# Designing a minibinder against a Cellvibrionaceae dehydratase

The target was a dehydratase from Cellvibrionaceae.

Target sequence: MISGKEKDYFEDCELGETLRSNGRTVAEADIHQFAGLTGDWNPLHTDAEFAKKGLFGERIAHGPLIFSLGIGLSVQIPNALPKHFIAAYGIDRVRFTAPTKIGDTIYAQLEVVKLDAKDDNLGVVTTEVKVINQRDETVCSYLAKAAVARRPKS

Starting binder sequence: SYYGISLEALRELTAGMSLDELGVLFANGPWSREQYAVILAAIARRVHEQNPDPDSKNSQAIRNDMEYAGVSAESLIDLQDDERVREYVRRLQ

Co-folded model of the target and the binder:
């Protein structure tokens, strides 16, 4: 785990700050719970005999499950955002770049890539999040945008 | 279609994707039959580029995915602009 530096306001954020979560091993139960929650029972995720015949030779996790687990891993990193974080502003450019198989361990790796002062009171911090497996393959990537208060004048 | 992406946009998206990316995209269904055909056509091109053997494991995976998605070899052939890829797809039947 690589934690963030303590930050109070938008101005304390630094381009290129890199963070890393602890690992999470993806279990069969994660896939079945997500299928039950979302209704996505595609046999490539849920039918072992069908998936044997598929491109990857075994079941793979839903892309959106891995994206969701990446959010959870990111939230667990201490000081990833400043103390005066306001809200999740949005998420852009979600991509699914390699399969995740049952038994794979994933990590969230974060890098601050953009700092946008919107006005005197508000800034938007853009963080590139890569969900990476135990083989250093990126399985999901996205841009997380956080609204953060700006430092008061006086 | 379920996801609402146009076939033109999907064709452009898939043209730049690796085989691994295409495989994950296919699994992120459900897609319409027409959308599955576009994705599988891109998969067939990538598999052909790597190994044109119609008896390879990846070629068998394409057959399985065609059956699952209800996509005919004829539909995939119609989406190719390279005769070598068309011939490869004919041999998947």
């Amino acid at each position: 785990m690589i934690s963030g530096k303590e930050k109070d306001y938008f101005e304390d954020c630094e381009l290129g700050e890199t963070l890393r979560s602890n690992g999470r091993t993806v279990a069969e139960a994660d896939i079945h719970q997500f299928a039950g929650l979302t209704g996505d029972w595609n046999p490539l995720h849920t039918d072992a005999e069908f998936a044997k015949k598929g491109l990857f030779g075994e079941r793979i996790a839903h892309g959106p499950l891995i994206f969701s687990l990446g959010i959870g891993l990111s939230v667990q990193i201490p000081n990833a955002l400043p103390k005066h974080f306001i809200a999740a502003y949005g998420i852009d450019r979600v991509r699914f770049t390699a399969p995740t198989k049952i038994g794979d361990t994933i990590y969230a790796q974060l890098e601050v890539v953009k700092l946008d002062a919107k006005d005197d009171n508000l800034g938007v911090v853009t963080t590139e999040v890569k969900v990476i497996n135990q083989r250093d393959e990126t399985v999901c990537s996205y841009l997380a945008k956080a609204a953060v208060a700006r430092r008061p004048k006086s | 279609s379920y996801y609402g992406i146009s076939l033109e946009a999907l064709r452009e998206l898939t043209a730049g994707m690796s085989l691994d990316e295409l495989g994950v995209l296919f699994a992120n269904g459900p897609w319409s039959r027409e959308q599955y055909a576009v994705i599988l056509a891109a998969i067939a091109r990538r598999v052909h580029e790597q190994n044109p053997d119609p008896d390879s494991k990846n070629s068998q995976a394409i057959r399985n995915d065609m059956e699952y998605a209800g996509v005919s070899a004829e539909s995939l052939i119609d989406l190719q602009d390279d005769e070598r890829v068309r011939e490869y797809v004919r041999r998947l039947q």

All structures and binding outcomes described here were computed predictions, and none came from an assay.

## Helix 2 and the contacts of helix 4

The first mutant combined V24A and A27V in binder helix 2; think of the pair as a predicted downgrade to binding. V24 had rested against target F56, A98 and P99, while A27 had touched target L44 and I60 and hydrogen-bonded through its backbone to N42 and H45. The mutant could not be placed reliably. Shrinking V24 may have left a cavity, or branching at 27 may have crowded those bonds. The starting design remained the incumbent, the best so far.

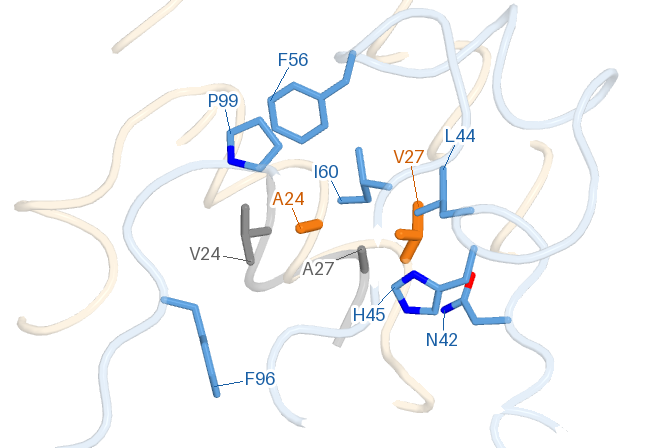
A27V and V24A laid onto the earlier pose near target N42, L44, H45, F56 and P99, with old side chains gray, new ones orange and target residues blue. Here and below, any dashes link polar atoms that lie close in one sampled model; the text goes by what most predictions agree on, which may be fewer bonds.

Against the target, the N64S mutant was predicted to perform on par with the incumbent. In helix 4, serine touched target K53 just as asparagine had, suggesting that either small polar residue sufficed for that contact. N64 stayed.

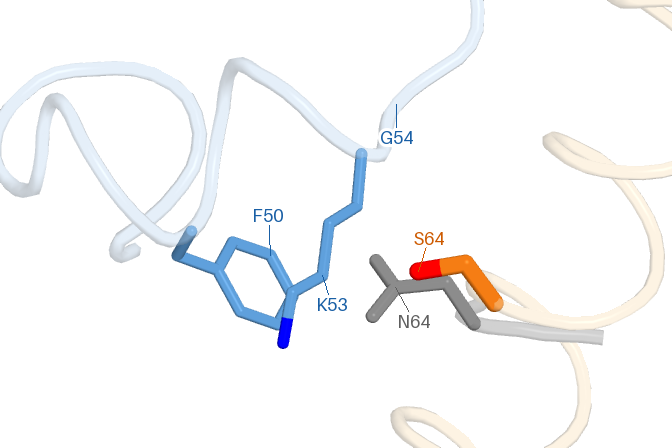
N64S beside target F50, K53 and G54.

If given A27I and N58A, the binder was expected to hold the target less strongly. No dependable pose emerged. Isoleucine, like valine, branches close to the backbone and may have crowded the approach to target N42 and H45, but alanine also shortened a helix 4 side chain that had leaned on target L55. Neither was kept.

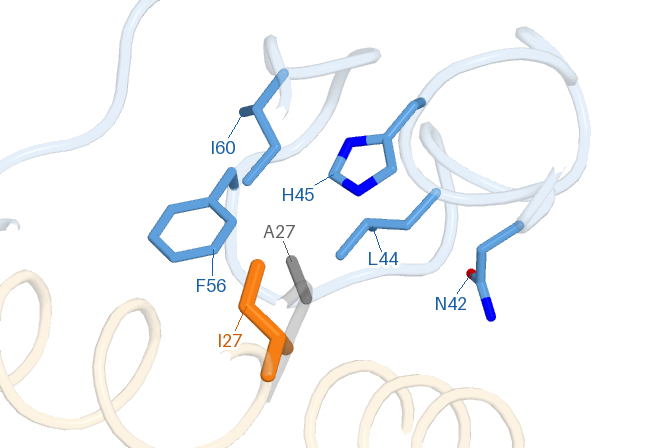
A27I among target N42, L44, H45, F56 and I60.

The status of L19Y with D20S was diminished predicted affinity. These helix 2 positions had contacted target L55 and P99, respectively. One side chain grew and the other shrank, but with the mutant's placement uncertain, their effects could not be separated. Both were dropped.

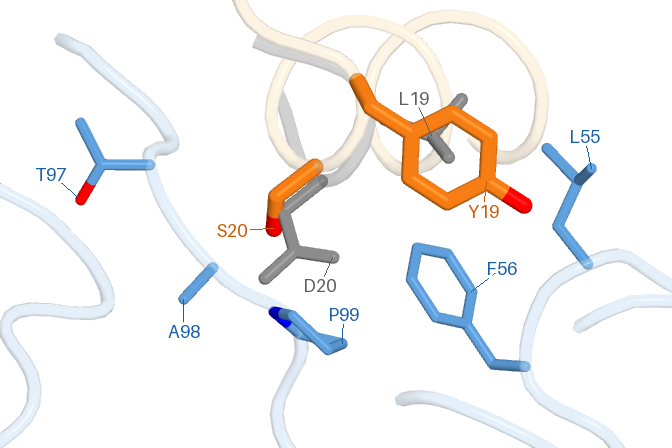
D20S and L19Y near target L55, F56 and P99.

The complex carrying N28D and N64H was modelled as tighter than the incumbent's. In helix 2, D28 preserved asparagine's hydrogen bond to the backbone of target G63 and added one to target H45, a natural partner for a carboxylate. H64 still met target K53, and its ring also reached F50. Either change could have supplied the gain, and this mutant became the incumbent.

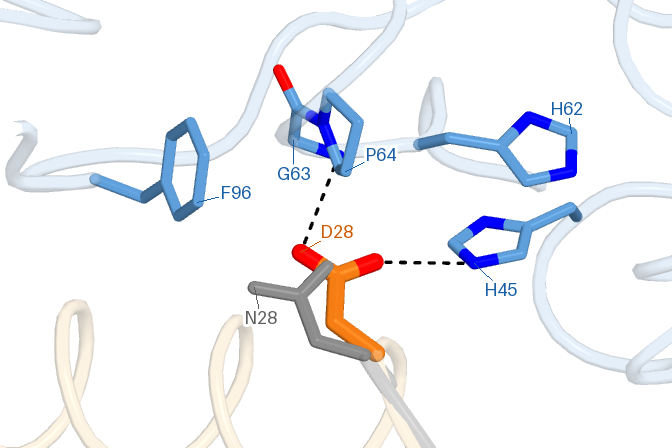
N28D beside target H45, H62 and G63.

## Around target L44, G54 and L55

Think of L19H with F26N as a step down in predicted binding. In helix 2, L19 had lain against target L55 and F26 against target L44. Their replacements only grazed those leucines, with N26 also brushing target N42. Polar groups probably made poor covers for these greasy side chains, and the pair was discarded.

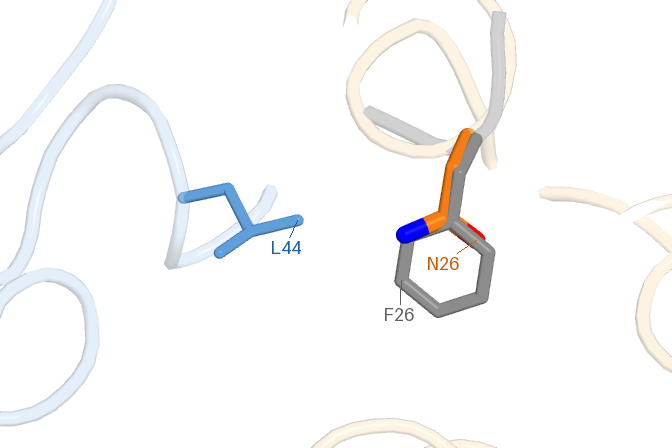
F26N beside target L44.

Against the target, the mutant with A61Y and H64R was predicted to perform far worse than the incumbent. It had no trustworthy pose. A61 had sat against target G54, where a tyrosine might not have fitted, while arginine replaced the ring beside target F50 and brought positive charge toward K53. Crowding and repulsion were both plausible, and neither substitution survived.

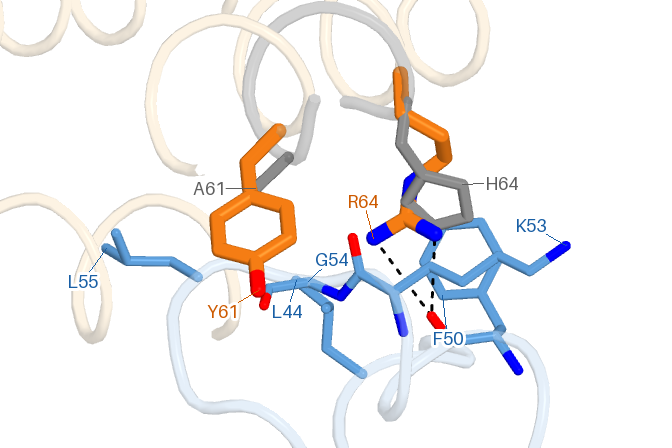
H64R and A61Y near target F50, K53, G54 and L55.

If G23W was introduced, the binder was expected to bind much less strongly. This helix 2 glycine had only skimmed target L55 and F56, yet the tryptophan mutant could not be positioned with confidence. A faint contact need not mean spare room: glycine may have let the helix approach closely. It was retained.

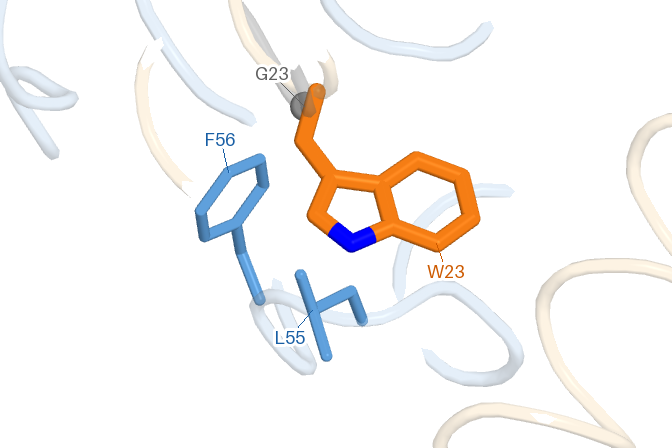
G23W beside target L55 and F56.

## Helix 2 and the binder's own fold

For D20F with A27P, the status was sharply diminished predicted affinity. The model gave no firm arrangement. Phenylalanine added bulk where D20 had met target P99. Proline, which has no backbone amide hydrogen, may have distorted helix 2 just where it bonded to target N42 and H45. The incumbent stood.

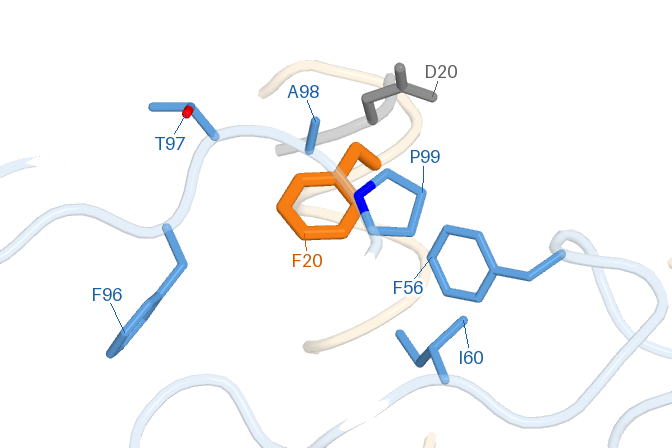
D20F near target F56, T97, A98 and P99.

The complex with L25M and H48F was computed to be tighter than the incumbent's. Neither position, in helices 2 and 3 respectively, touched the target consistently before or after, so the contacts did not explain the gain. Better packing within the binder was one possibility. Both substitutions were carried forward.

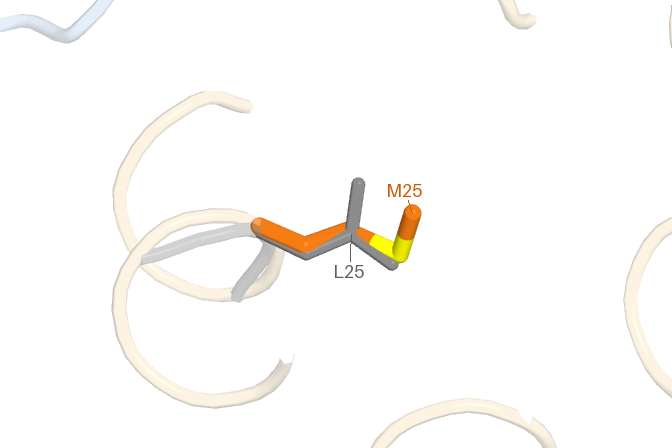
L25M, with no target residue close enough to be drawn.

Think of G23P as a large downgrade to predicted binding. The slight contact with target L55 and F56 gave way to an uncertain pose. Proline could have kinked the helix, but together with the tryptophan result it suggested that this spot had little tolerance for added side-chain atoms. G23 stayed.

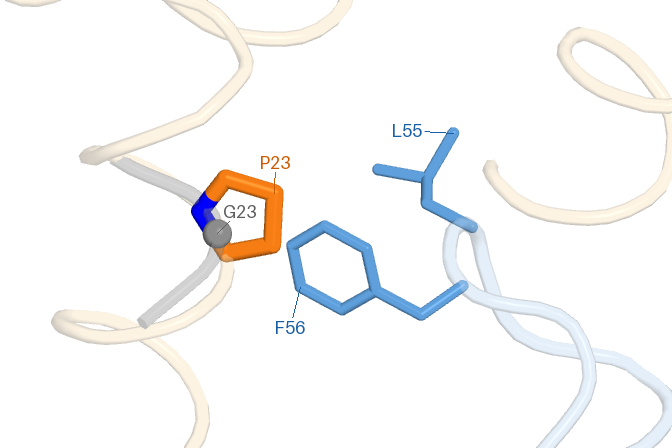
G23P beside target L55 and F56.

## Target P99 and the F50 to L55 stretch

Against the target, the mutant with D20W and H64D was predicted to fare far worse than the incumbent. No reliable complex was obtained. Tryptophan may have been too large beside target P99. Aspartate might have complemented target K53, but it removed the ring that had touched F50, so charge matching alone was no safe guide. Both were rejected.

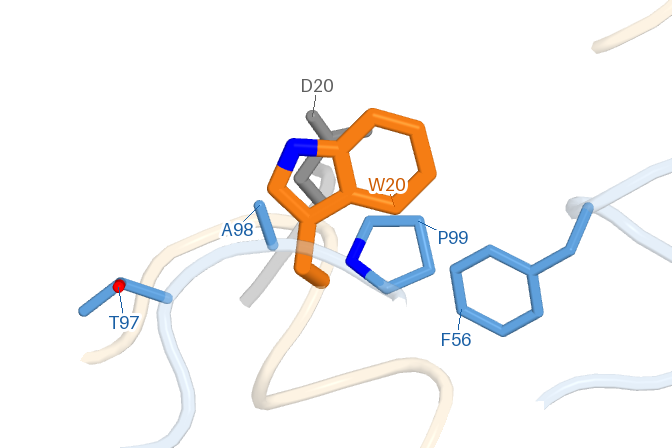
D20W near target F56, T97, A98 and P99.

If edited by D65Y, the binder was expected to bind much more strongly. The helix 4 aspartate had scarcely reached target G54. Tyrosine lay against target L44, G54 and L55 and hydrogen-bonded to the L55 backbone, apparently suiting a site that offered both nonpolar surface and a polar partner.

The surrounding contacts shifted too. Binder I43 and A61 now met target L55, and H64 bonded to the backbone of target F50, while L19 loosened from target L55 and V24 from target F56. This single substitution produced the new incumbent.

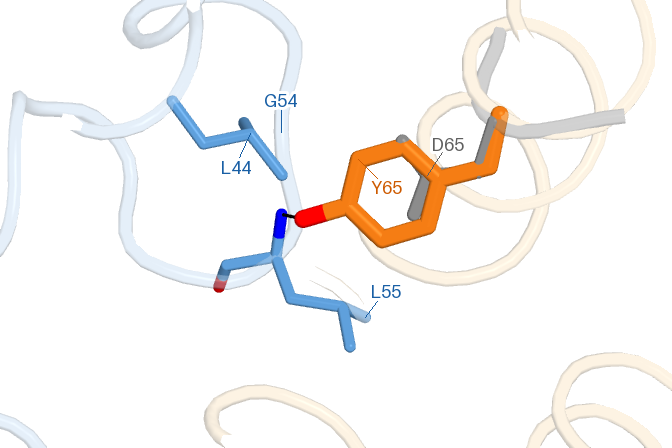
D65Y against target L44, G54 and L55.

## Target L55 and the H45 to G63 site

The status of L19V with I43Q was reduced predicted affinity. Position 19 only brushed target L55 with either side chain. In helix 3, however, I43 had nestled against that leucine, and glutamine hardly reached it. Losing this hydrophobic contact was the likelier cause, although it was not tested alone. Neither change was adopted.

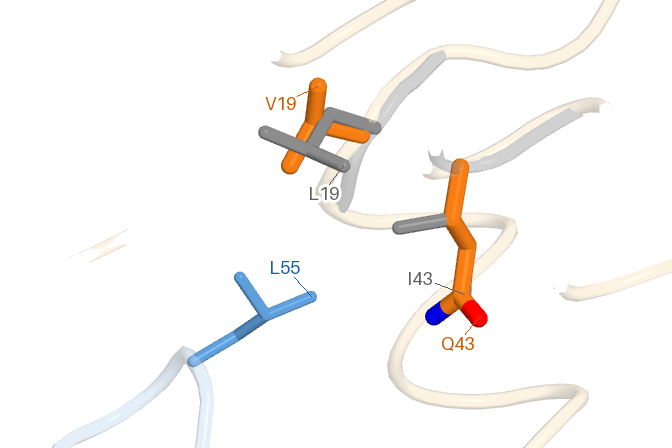
I43Q and L19V around target L55.

The complex with D28E and Y36F was modelled as about as tight as the incumbent's. Like aspartate, E28 touched target H62, bonded to the G63 backbone and sat near the like charge of D40, but it lost the bond to H45. In helix 3, F36 gave up tyrosine's faint contact with target N42, while binder V24 regained target F56. These changes may have offset one another or mattered little, and the incumbent was kept.

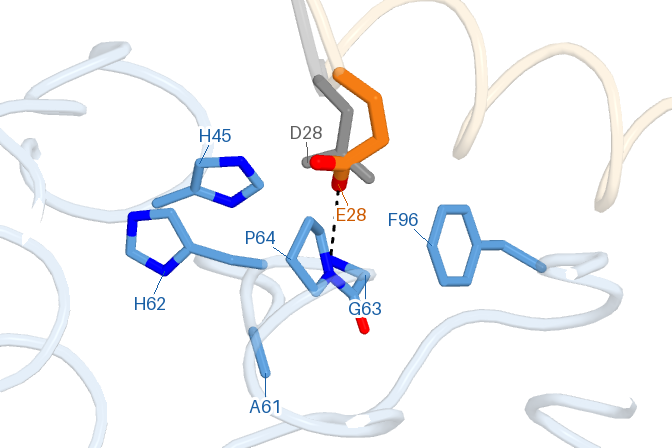
D28E near target H45, H62 and G63.

## The whole interface

The best design carried L25M, N28D, H48F, N64H and D65Y. Its predicted binding was far better than the starting design's, and its interface was modelled with confidence.

Final binder sequence: SYYGISLEALRELTAGMSLDELGVMFADGPWSREQYAVILAAIARRVFEQNPDPDSKNSQAIRHYMEYAGVSAESLIDLQDDERVREYVRRLQ

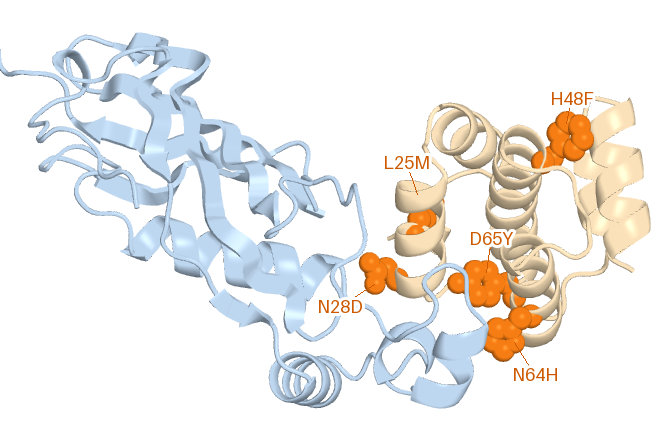
The final complex, with the target pale blue, the binder pale orange and side chains that differ from the start as orange spheres.

The predictions favored nonpolar cover for target L44 and L55. The clearest evidence was for tyrosine at binder position 65, whose ring and hydrogen bonding both found partners, supported by F26 and I43. Elsewhere on helix 4, the preferred design kept a small A61 against target G54, H64 beside F50 and K53, and Y68, never varied, against P43 and F50.

On helix 2, the predictions favored glycine at 23, valine at 24 against target F96, A98 and P99, and alanine at 27, whose backbone bonded to N42 and H45. Position 28 suited a hydrogen-bonding side chain that reached the target G63 backbone, with aspartate or glutamate tolerated despite nearby D40. Away from the interface, M25 and F48 were favored as a pair.

The firmest things to avoid were tryptophan and proline at 23. Larger residues at 27, aromatics at 20 or 61, polar replacements at 26 or 43, and arginine or aspartate at 64 also accompanied weaker predicted binding, though each was tried only alongside another substitution.